Scientist: A phenylalanine on one helix of the target sits ringed by nanobody side chains. The target is ribosomal silencing factor RsfS from Spirochaeta thermophila: MEGTVKNELDVREIAEFLEDHKARDVVALDLRGISPIADFFVIATFQSEGHLRGLLGQLTTFCEEKALFPLSGTGRLSYSEWVLLDYGVLVIHLMSERLRGFYQLEKLWHEAPVIYGSSSKSS

The starting nanobody is: QVQLVESGGGLVQAGGSLRLSCAASGFISDPNVTHWYRQAPGKEREWVAAIDDDGDRIHYADSVKGRFTISRDNAKNTVYLQMNSLKPEDTAVYYCNVIILRPGILPSEYWGQGTQVTVSA

Colleague: Every structure and binding effect here is a computed prediction, not a measurement. Numbering runs sequentially along each chain, with no antibody scheme. That phenylalanine is the target's Phe102, met by CDR1 and CDR2, while CDR3 lies across target strands bearing Leu77, Trp82 and Val91. Mutations always belong to the binder, and the residues they touch to the target. The best design so far is the incumbent.

Scientist: Take isoleucine in place of Asp52, asparagine in place of Leu106 and threonine in place of Glu109. Asp52 grazes Phe102, Leu106 rests on Val91, and Glu109 touches Leu77 and hydrogen-bonds to Ser78's backbone. Would dropping this candidate mean missing a better binder?

Colleague: No, drop it; predicted binding declines. No reliable pose emerges, but shortening Glu109 and making position 106 polar may weaken the hold on the strands.

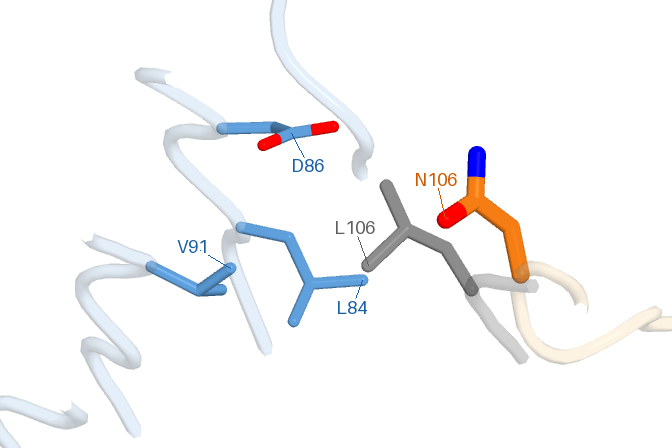
Asparagine in place of Leu106, overlaid on the earlier pose near Leu84, Asp86 and Val91, with old side chains gray, new ones orange and target residues blue. Throughout, dashed lines are the polar contacts of just the one model drawn; only those that persist from model to model count as bonds in the text.

Scientist: Ala50 and Arg57 in CDR2 lie against Phe102, and Arg57 hydrogen-bonds to the backbone there and at Gly101. Do tryptophan in place of Ala50, serine in place of Asp52 and histidine in place of Arg57 reduce binding?

Colleague: Yes, they are predicted to, and the pose is uncertain. Tryptophan may crowd Phe102, and histidine may not reach the backbone.

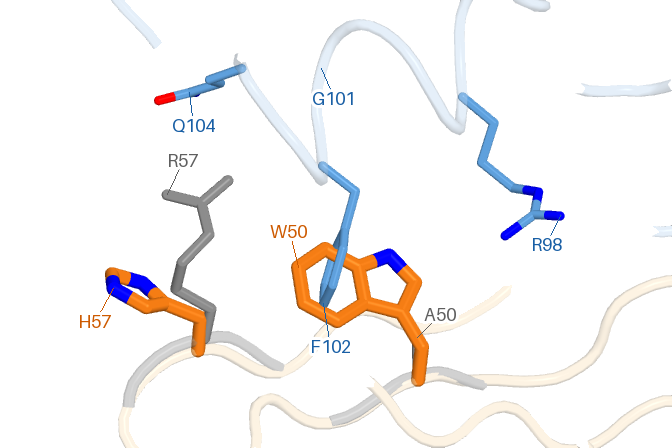
Histidine at 57 and tryptophan at 50, overlaid on the earlier pose near Arg98 and Phe102.

Scientist: Does affinity rise or fall with tyrosine in place of His35, valine in place of Arg57 and isoleucine in place of Pro107? His35 in CDR1 hydrogen-bonds to Arg98 and Tyr103, and Pro107 sits on Trp82 and Leu84.

Colleague: Predicted affinity falls, with no dependable pose. Valine cannot supply arginine's hydrogen bonds, though any of the three could be responsible.

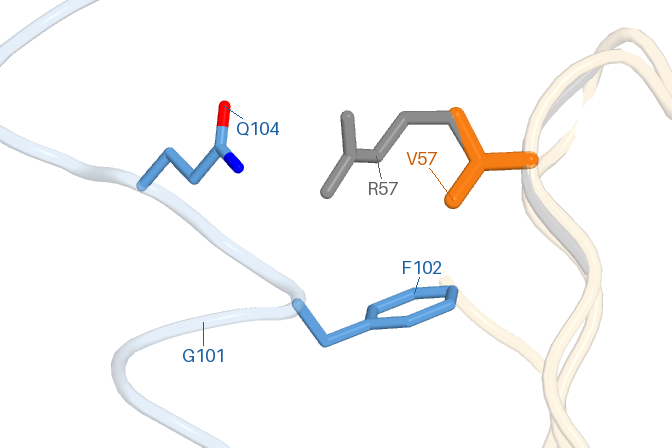
Valine at 57, overlaid on the earlier pose near Gly101, Phe102 and Gln104.

Scientist: With only threonine in place of Ala50, against Phe102, is binding tightened or loosened?

Colleague: Tightened, by the look of the prediction, so this becomes the incumbent. Threonine still meets Phe102, and its modest extra bulk perhaps fits the ring more snugly.

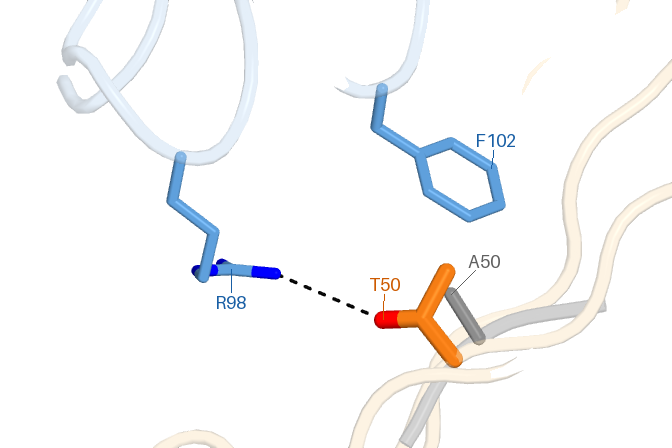
Threonine at 50 beside Arg98 and Phe102.

Scientist: Thr50 touches Phe102, and Leu106 now touches Ile37 and Val91. In the model, do serine in place of Thr50 and phenylalanine in place of Leu106 tighten or loosen the complex?

Colleague: They loosen the modelled complex, leaving its pose unsettled. The cost could be threonine's lost methyl group or an awkward fit for phenylalanine.

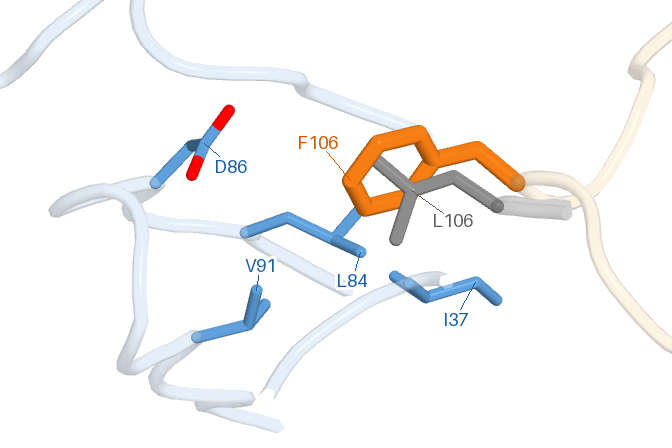
Phenylalanine at 106 near Ile37, Asp86 and Val91.

Scientist: Consider tryptophan in place of Thr50, by Phe102, and tryptophan in place of Glu109, by Leu77 and Ser78. Would I miss a better binder by skipping it?

Colleague: No, predicted binding declines sharply, with no credible pose. Both rings may be too bulky, and glutamate's hydrogen bond to Ser78 is probably forfeited.

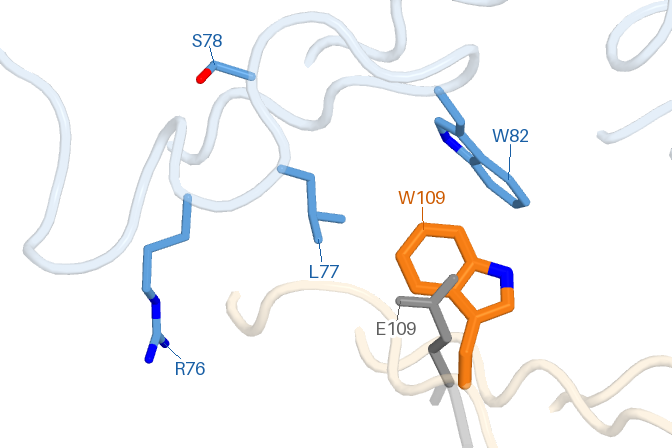
Tryptophan at binder position 109 near Leu77, Ser78 and Trp82.

Scientist: Do lysine in place of Arg57 and leucine in place of Ile99 reduce binding? Arg57 holds Phe102's backbone, and Ile99 in CDR3 nestles against Trp82 and Tyr103.

Colleague: Yes, in the prediction, and no pose is trustworthy. Both mutations are conservative, but leucine branches differently and may suit those rings less well.

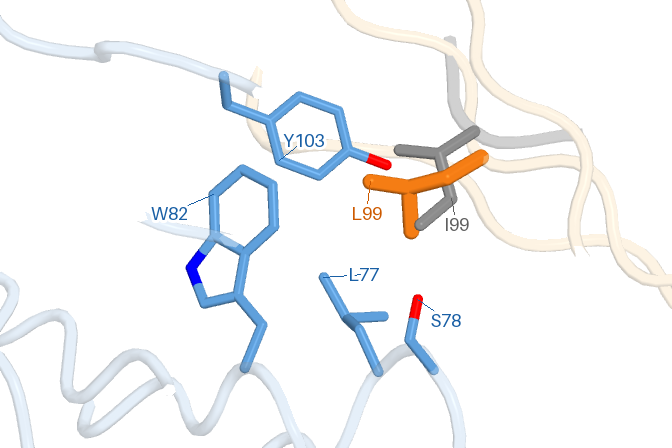
Leucine at binder position 99 near Trp82 and Tyr103.

Scientist: In CDR3, Pro103 touches Leu108 and Ile105 brushes Ile37. Is affinity gained or lost with leucine in place of Pro103 and leucine in place of Ile105?

Colleague: Neither, as computed, so the incumbent stays. The leucine at 103 leans on Trp109, and the other only skims Ile37 and Trp109. One greasy contact seems to replace another.

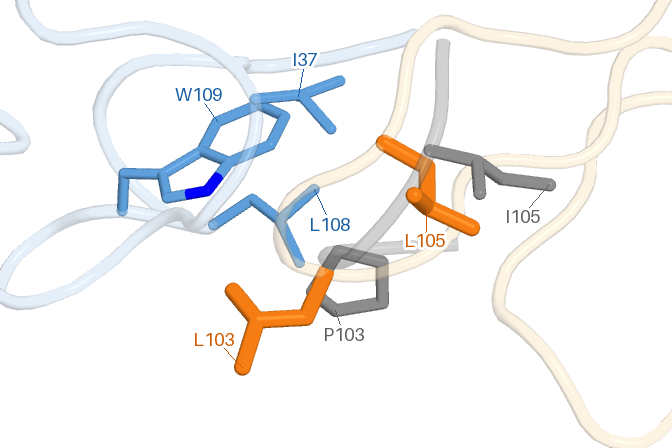
Leucines at binder positions 103 and 105 near Ile37, Leu108 and Trp109.

Scientist: Next come valine in place of Thr50, asparagine in place of Leu101 and serine in place of Leu106. Leu101 lies on Trp82 and Tyr103, Leu106 on Ile37 and Val91, and Thr50 on Phe102. Tightened or loosened?

Colleague: Greatly loosened, the prediction suggests, with no clear pose. Small polar side chains probably cover those hydrophobic patches poorly; valine's share is unknown.

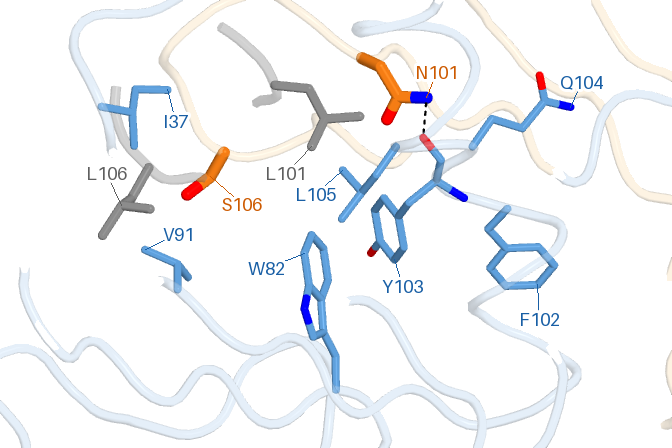
Asparagine at 101 and serine at 106 near Ile37, Trp82, Val91 and Tyr103.

Scientist: What do phenylalanine in place of Ile99 and glutamate in place of Leu101 do to the modelled complex? Both original residues contact Trp82 and Tyr103.

Colleague: They loosen it greatly, and the model finds no firm pose. Phenylalanine may overfill the space, while glutamate would be costly to bury against aromatic rings.

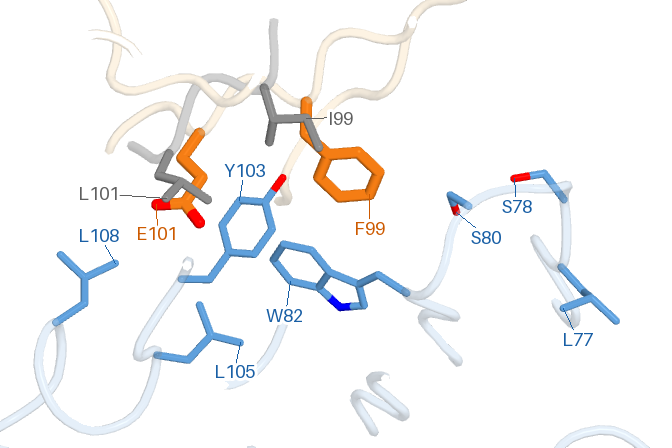
Phenylalanine at 99 and glutamate at 101 near Trp82, Tyr103 and the target's Leu105.

Scientist: I'm tempted to drop phenylalanine in place of Pro107, which rests on Trp82. Would I miss a better binder?

Colleague: No, predicted binding falls steeply from this mutation alone. Without a reliable pose I can only infer that proline's compact ring fits the surface or holds CDR3 in shape.

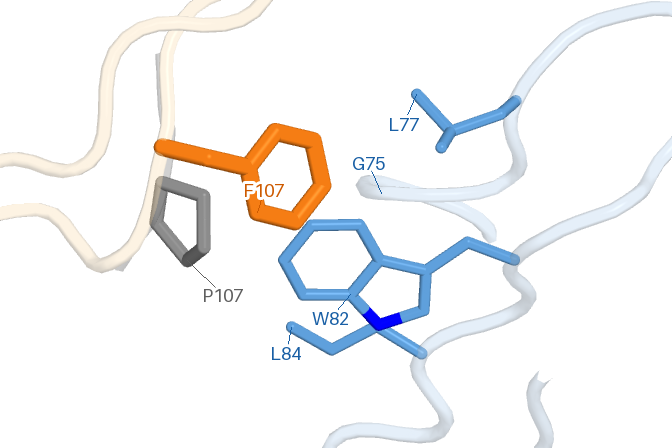
Phenylalanine at 107 near Leu77, Trp82 and Leu84.

Scientist: Arg57 meets Phe102, and Ile99 meets Trp82 and Tyr103. Do isoleucine in place of Arg57 and arginine in place of Ile99 reduce binding?

Colleague: Yes, by a large predicted margin, and the pose is unresolved. The exchange removes a hydrogen-bond donor and likely pushes a charge into a hydrophobic spot.

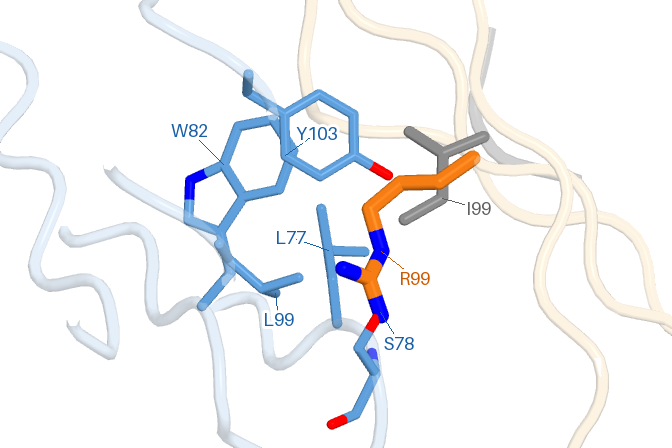
Arginine at 99, overlaid on the earlier pose near Leu77, Trp82 and Tyr103.

Scientist: Does affinity rise or fall with alanine in place of Thr50, glycine in place of Pro103 and tyrosine in place of Leu106? The outgoing residues touch Phe102, Leu108, and Ile37 with Val91, respectively.

Colleague: Predicted affinity rises, making this the incumbent. Tyr106 keeps leucine's partners and adds a hydrogen bond to Ile37's backbone. Gly103 skims Ile37 and Trp109, and Ala50 still meets Phe102. Elsewhere, the binder's Pro31 reaches Leu108, while its Leu101 leaves Tyr103. Tyrosine's combination of ring and hydroxyl plausibly helps, but glycine's flexibility might too.

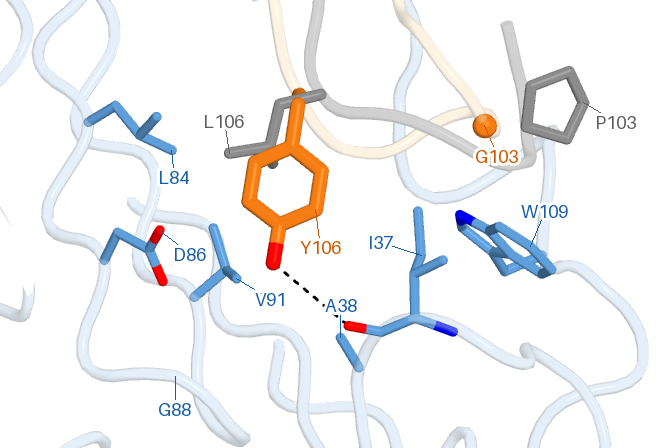
Tyrosine at 106 and glycine at 103 near Ile37, Asp86, Val91 and Trp109.

Scientist: Val33 in CDR1 touches Phe102 and Tyr103, and Arg57 bonds to the backbone of Gly101 and Phe102. With phenylalanine in place of Val33 and lysine in place of Arg57, is binding tightened or loosened?

Colleague: Tightened, going by the prediction, and both mutations carry forward. Phe33 lies against both target rings, and Lys57 bonds to their backbone. The larger aromatic surface may outweigh a few contacts lost elsewhere. Lysine also featured in a weaker candidate, so the leucine at 99 may have been the trouble there.

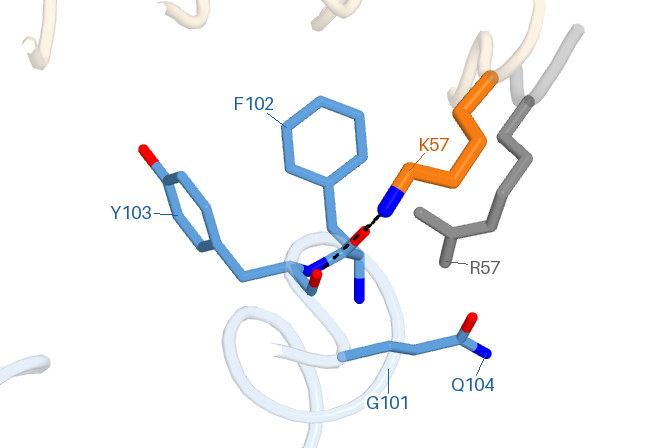
Lysine at 57 near Gly101, Phe102 and Tyr103.

Scientist: Do lysine in place of His59, threonine in place of Pro107 and alanine in place of Ser108 tighten or loosen the complex? His59 touches Phe102, Pro107 spans Leu77, Trp82 and Leu84, and Ser108 grazes Leu77.

Colleague: They loosen the modelled complex greatly, leaving no convincing pose. Losing proline is again suspect, though histidine's ring may matter too.

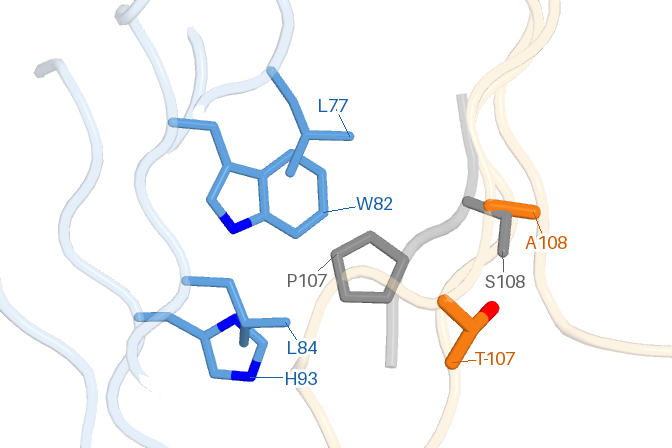
Threonine at 107 and alanine at 108, overlaid on the earlier pose near Leu77, Trp82 and Leu84.

Scientist: Gly103 skims Ile37 and Trp109, while Tyr106 covers Ile37 and Val91. If I drop glutamate in place of Gly103 with histidine in place of Tyr106, do I miss a better binder?

Colleague: No, predicted binding declines. Both new residues touch Ile37, and histidine hydrogen-bonds to Asp86, but the Val91 contact and the bond to Ile37's backbone go. The binder's Ile105 also leaves Leu31. This patch probably prefers more hydrophobic cover.

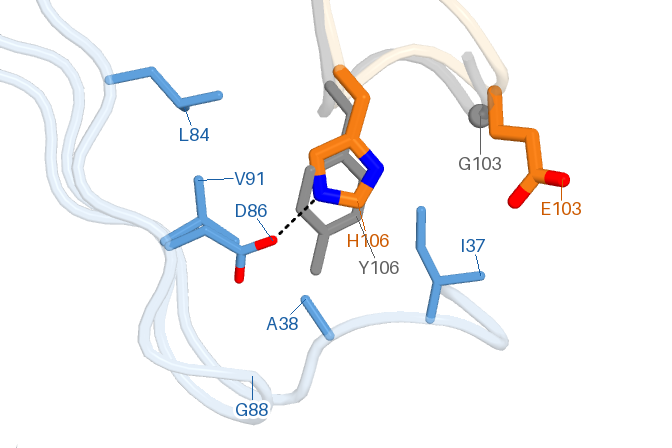
Histidine at 106 and glutamate at 103 near Ile37, Asp86 and Val91.

Scientist: Do arginine in place of Ile51, which just brushes Phe102, and tryptophan in place of Gly103, by Ile37 and Trp109, reduce binding?

Colleague: No, they increase predicted binding, giving a new incumbent. Trp103 settles on Ile37, although the binder's Ile105 loses Leu31. Arg51 hardly contacts Phe102, so tryptophan's broad hydrophobic face is the likelier cause, but neither mutation appears alone.

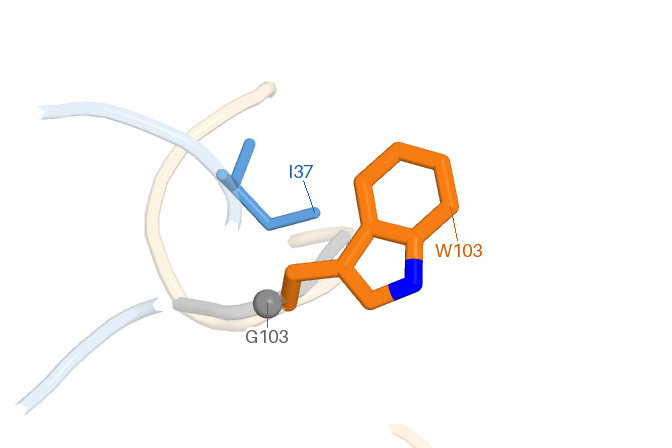
Tryptophan at binder position 103 beside Ile37.

Scientist: His35 touches Phe102 and hydrogen-bonds to Tyr103, and Leu101 contacts Trp82 and the target's Leu105. Is affinity gained or lost with arginine in place of His35 and isoleucine in place of Leu101?

Colleague: A great deal is lost, as computed. Isoleucine keeps leucine's partners, and Arg35 bonds to Ser78 and Tyr103 but no longer lies against the rings. Despite some new contacts elsewhere, the binder's Tyr37 loses its bond to Arg98, and Ile99 leaves Tyr103. The long, charged arginine may disturb this cluster.

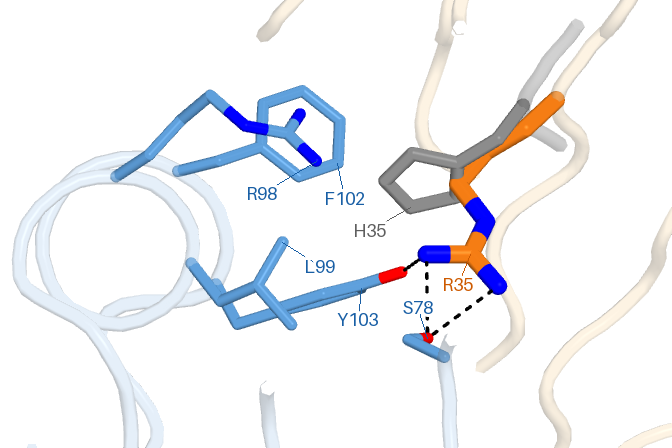
Arginine at 35 near Ser78, Arg98, Phe102 and Tyr103.

Scientist: Which design comes out best overall?

Colleague: The one carrying Phe33, Arg51, Lys57, Trp103 and Tyr106, with position 50 back at alanine. It is predicted to bind far better than the start, with a confidently modelled interface: QVQLVESGGGLVQAGGSLRLSCAASGFISDPNFTHWYRQAPGKEREWVAARDDDGDKIHYADSVKGRFTISRDNAKNTVYLQMNSLKPEDTAVYYCNVIILRWGIYPSEYWGQGTQVTVSA

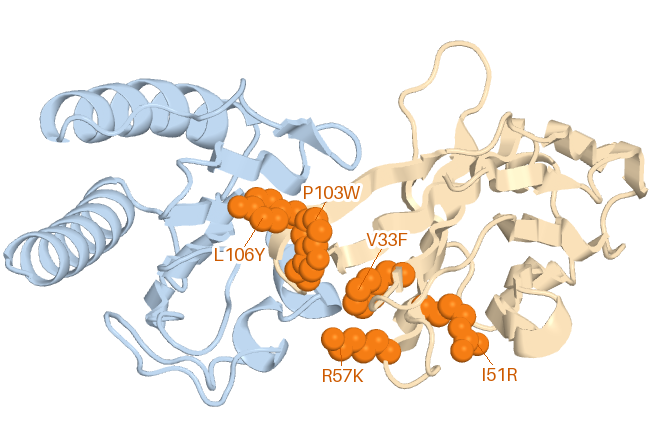
The final complex, target pale blue and binder pale orange, with side chains that differ from the start as orange spheres.

Scientist: So what does this target want from a binder?

Colleague: Around the target's Phe102 and Tyr103, the predictions favor rings at binder positions 33, 35 and 59, a small residue at 50, and a long hydrogen-bond donor at 57. Over Trp82 they favor Ile99, Leu101 and Pro107. By Ile37 they favor tryptophan at 103 and tyrosine at 106, which in the final model covers Val91 and hydrogen-bonds to Asp86. The binder's Glu109 holds Ser78, while its framework Tyr37, Arg45 and Trp111 meet Tyr79.

The predictions argue against replacing Pro107, putting tryptophan at 50 or arginine at 35, and bringing charged or small polar side chains to 99, 101 or 106. Only threonine at 50 and phenylalanine at 107 are tested singly, so the other preferences remain inferences from combined mutations.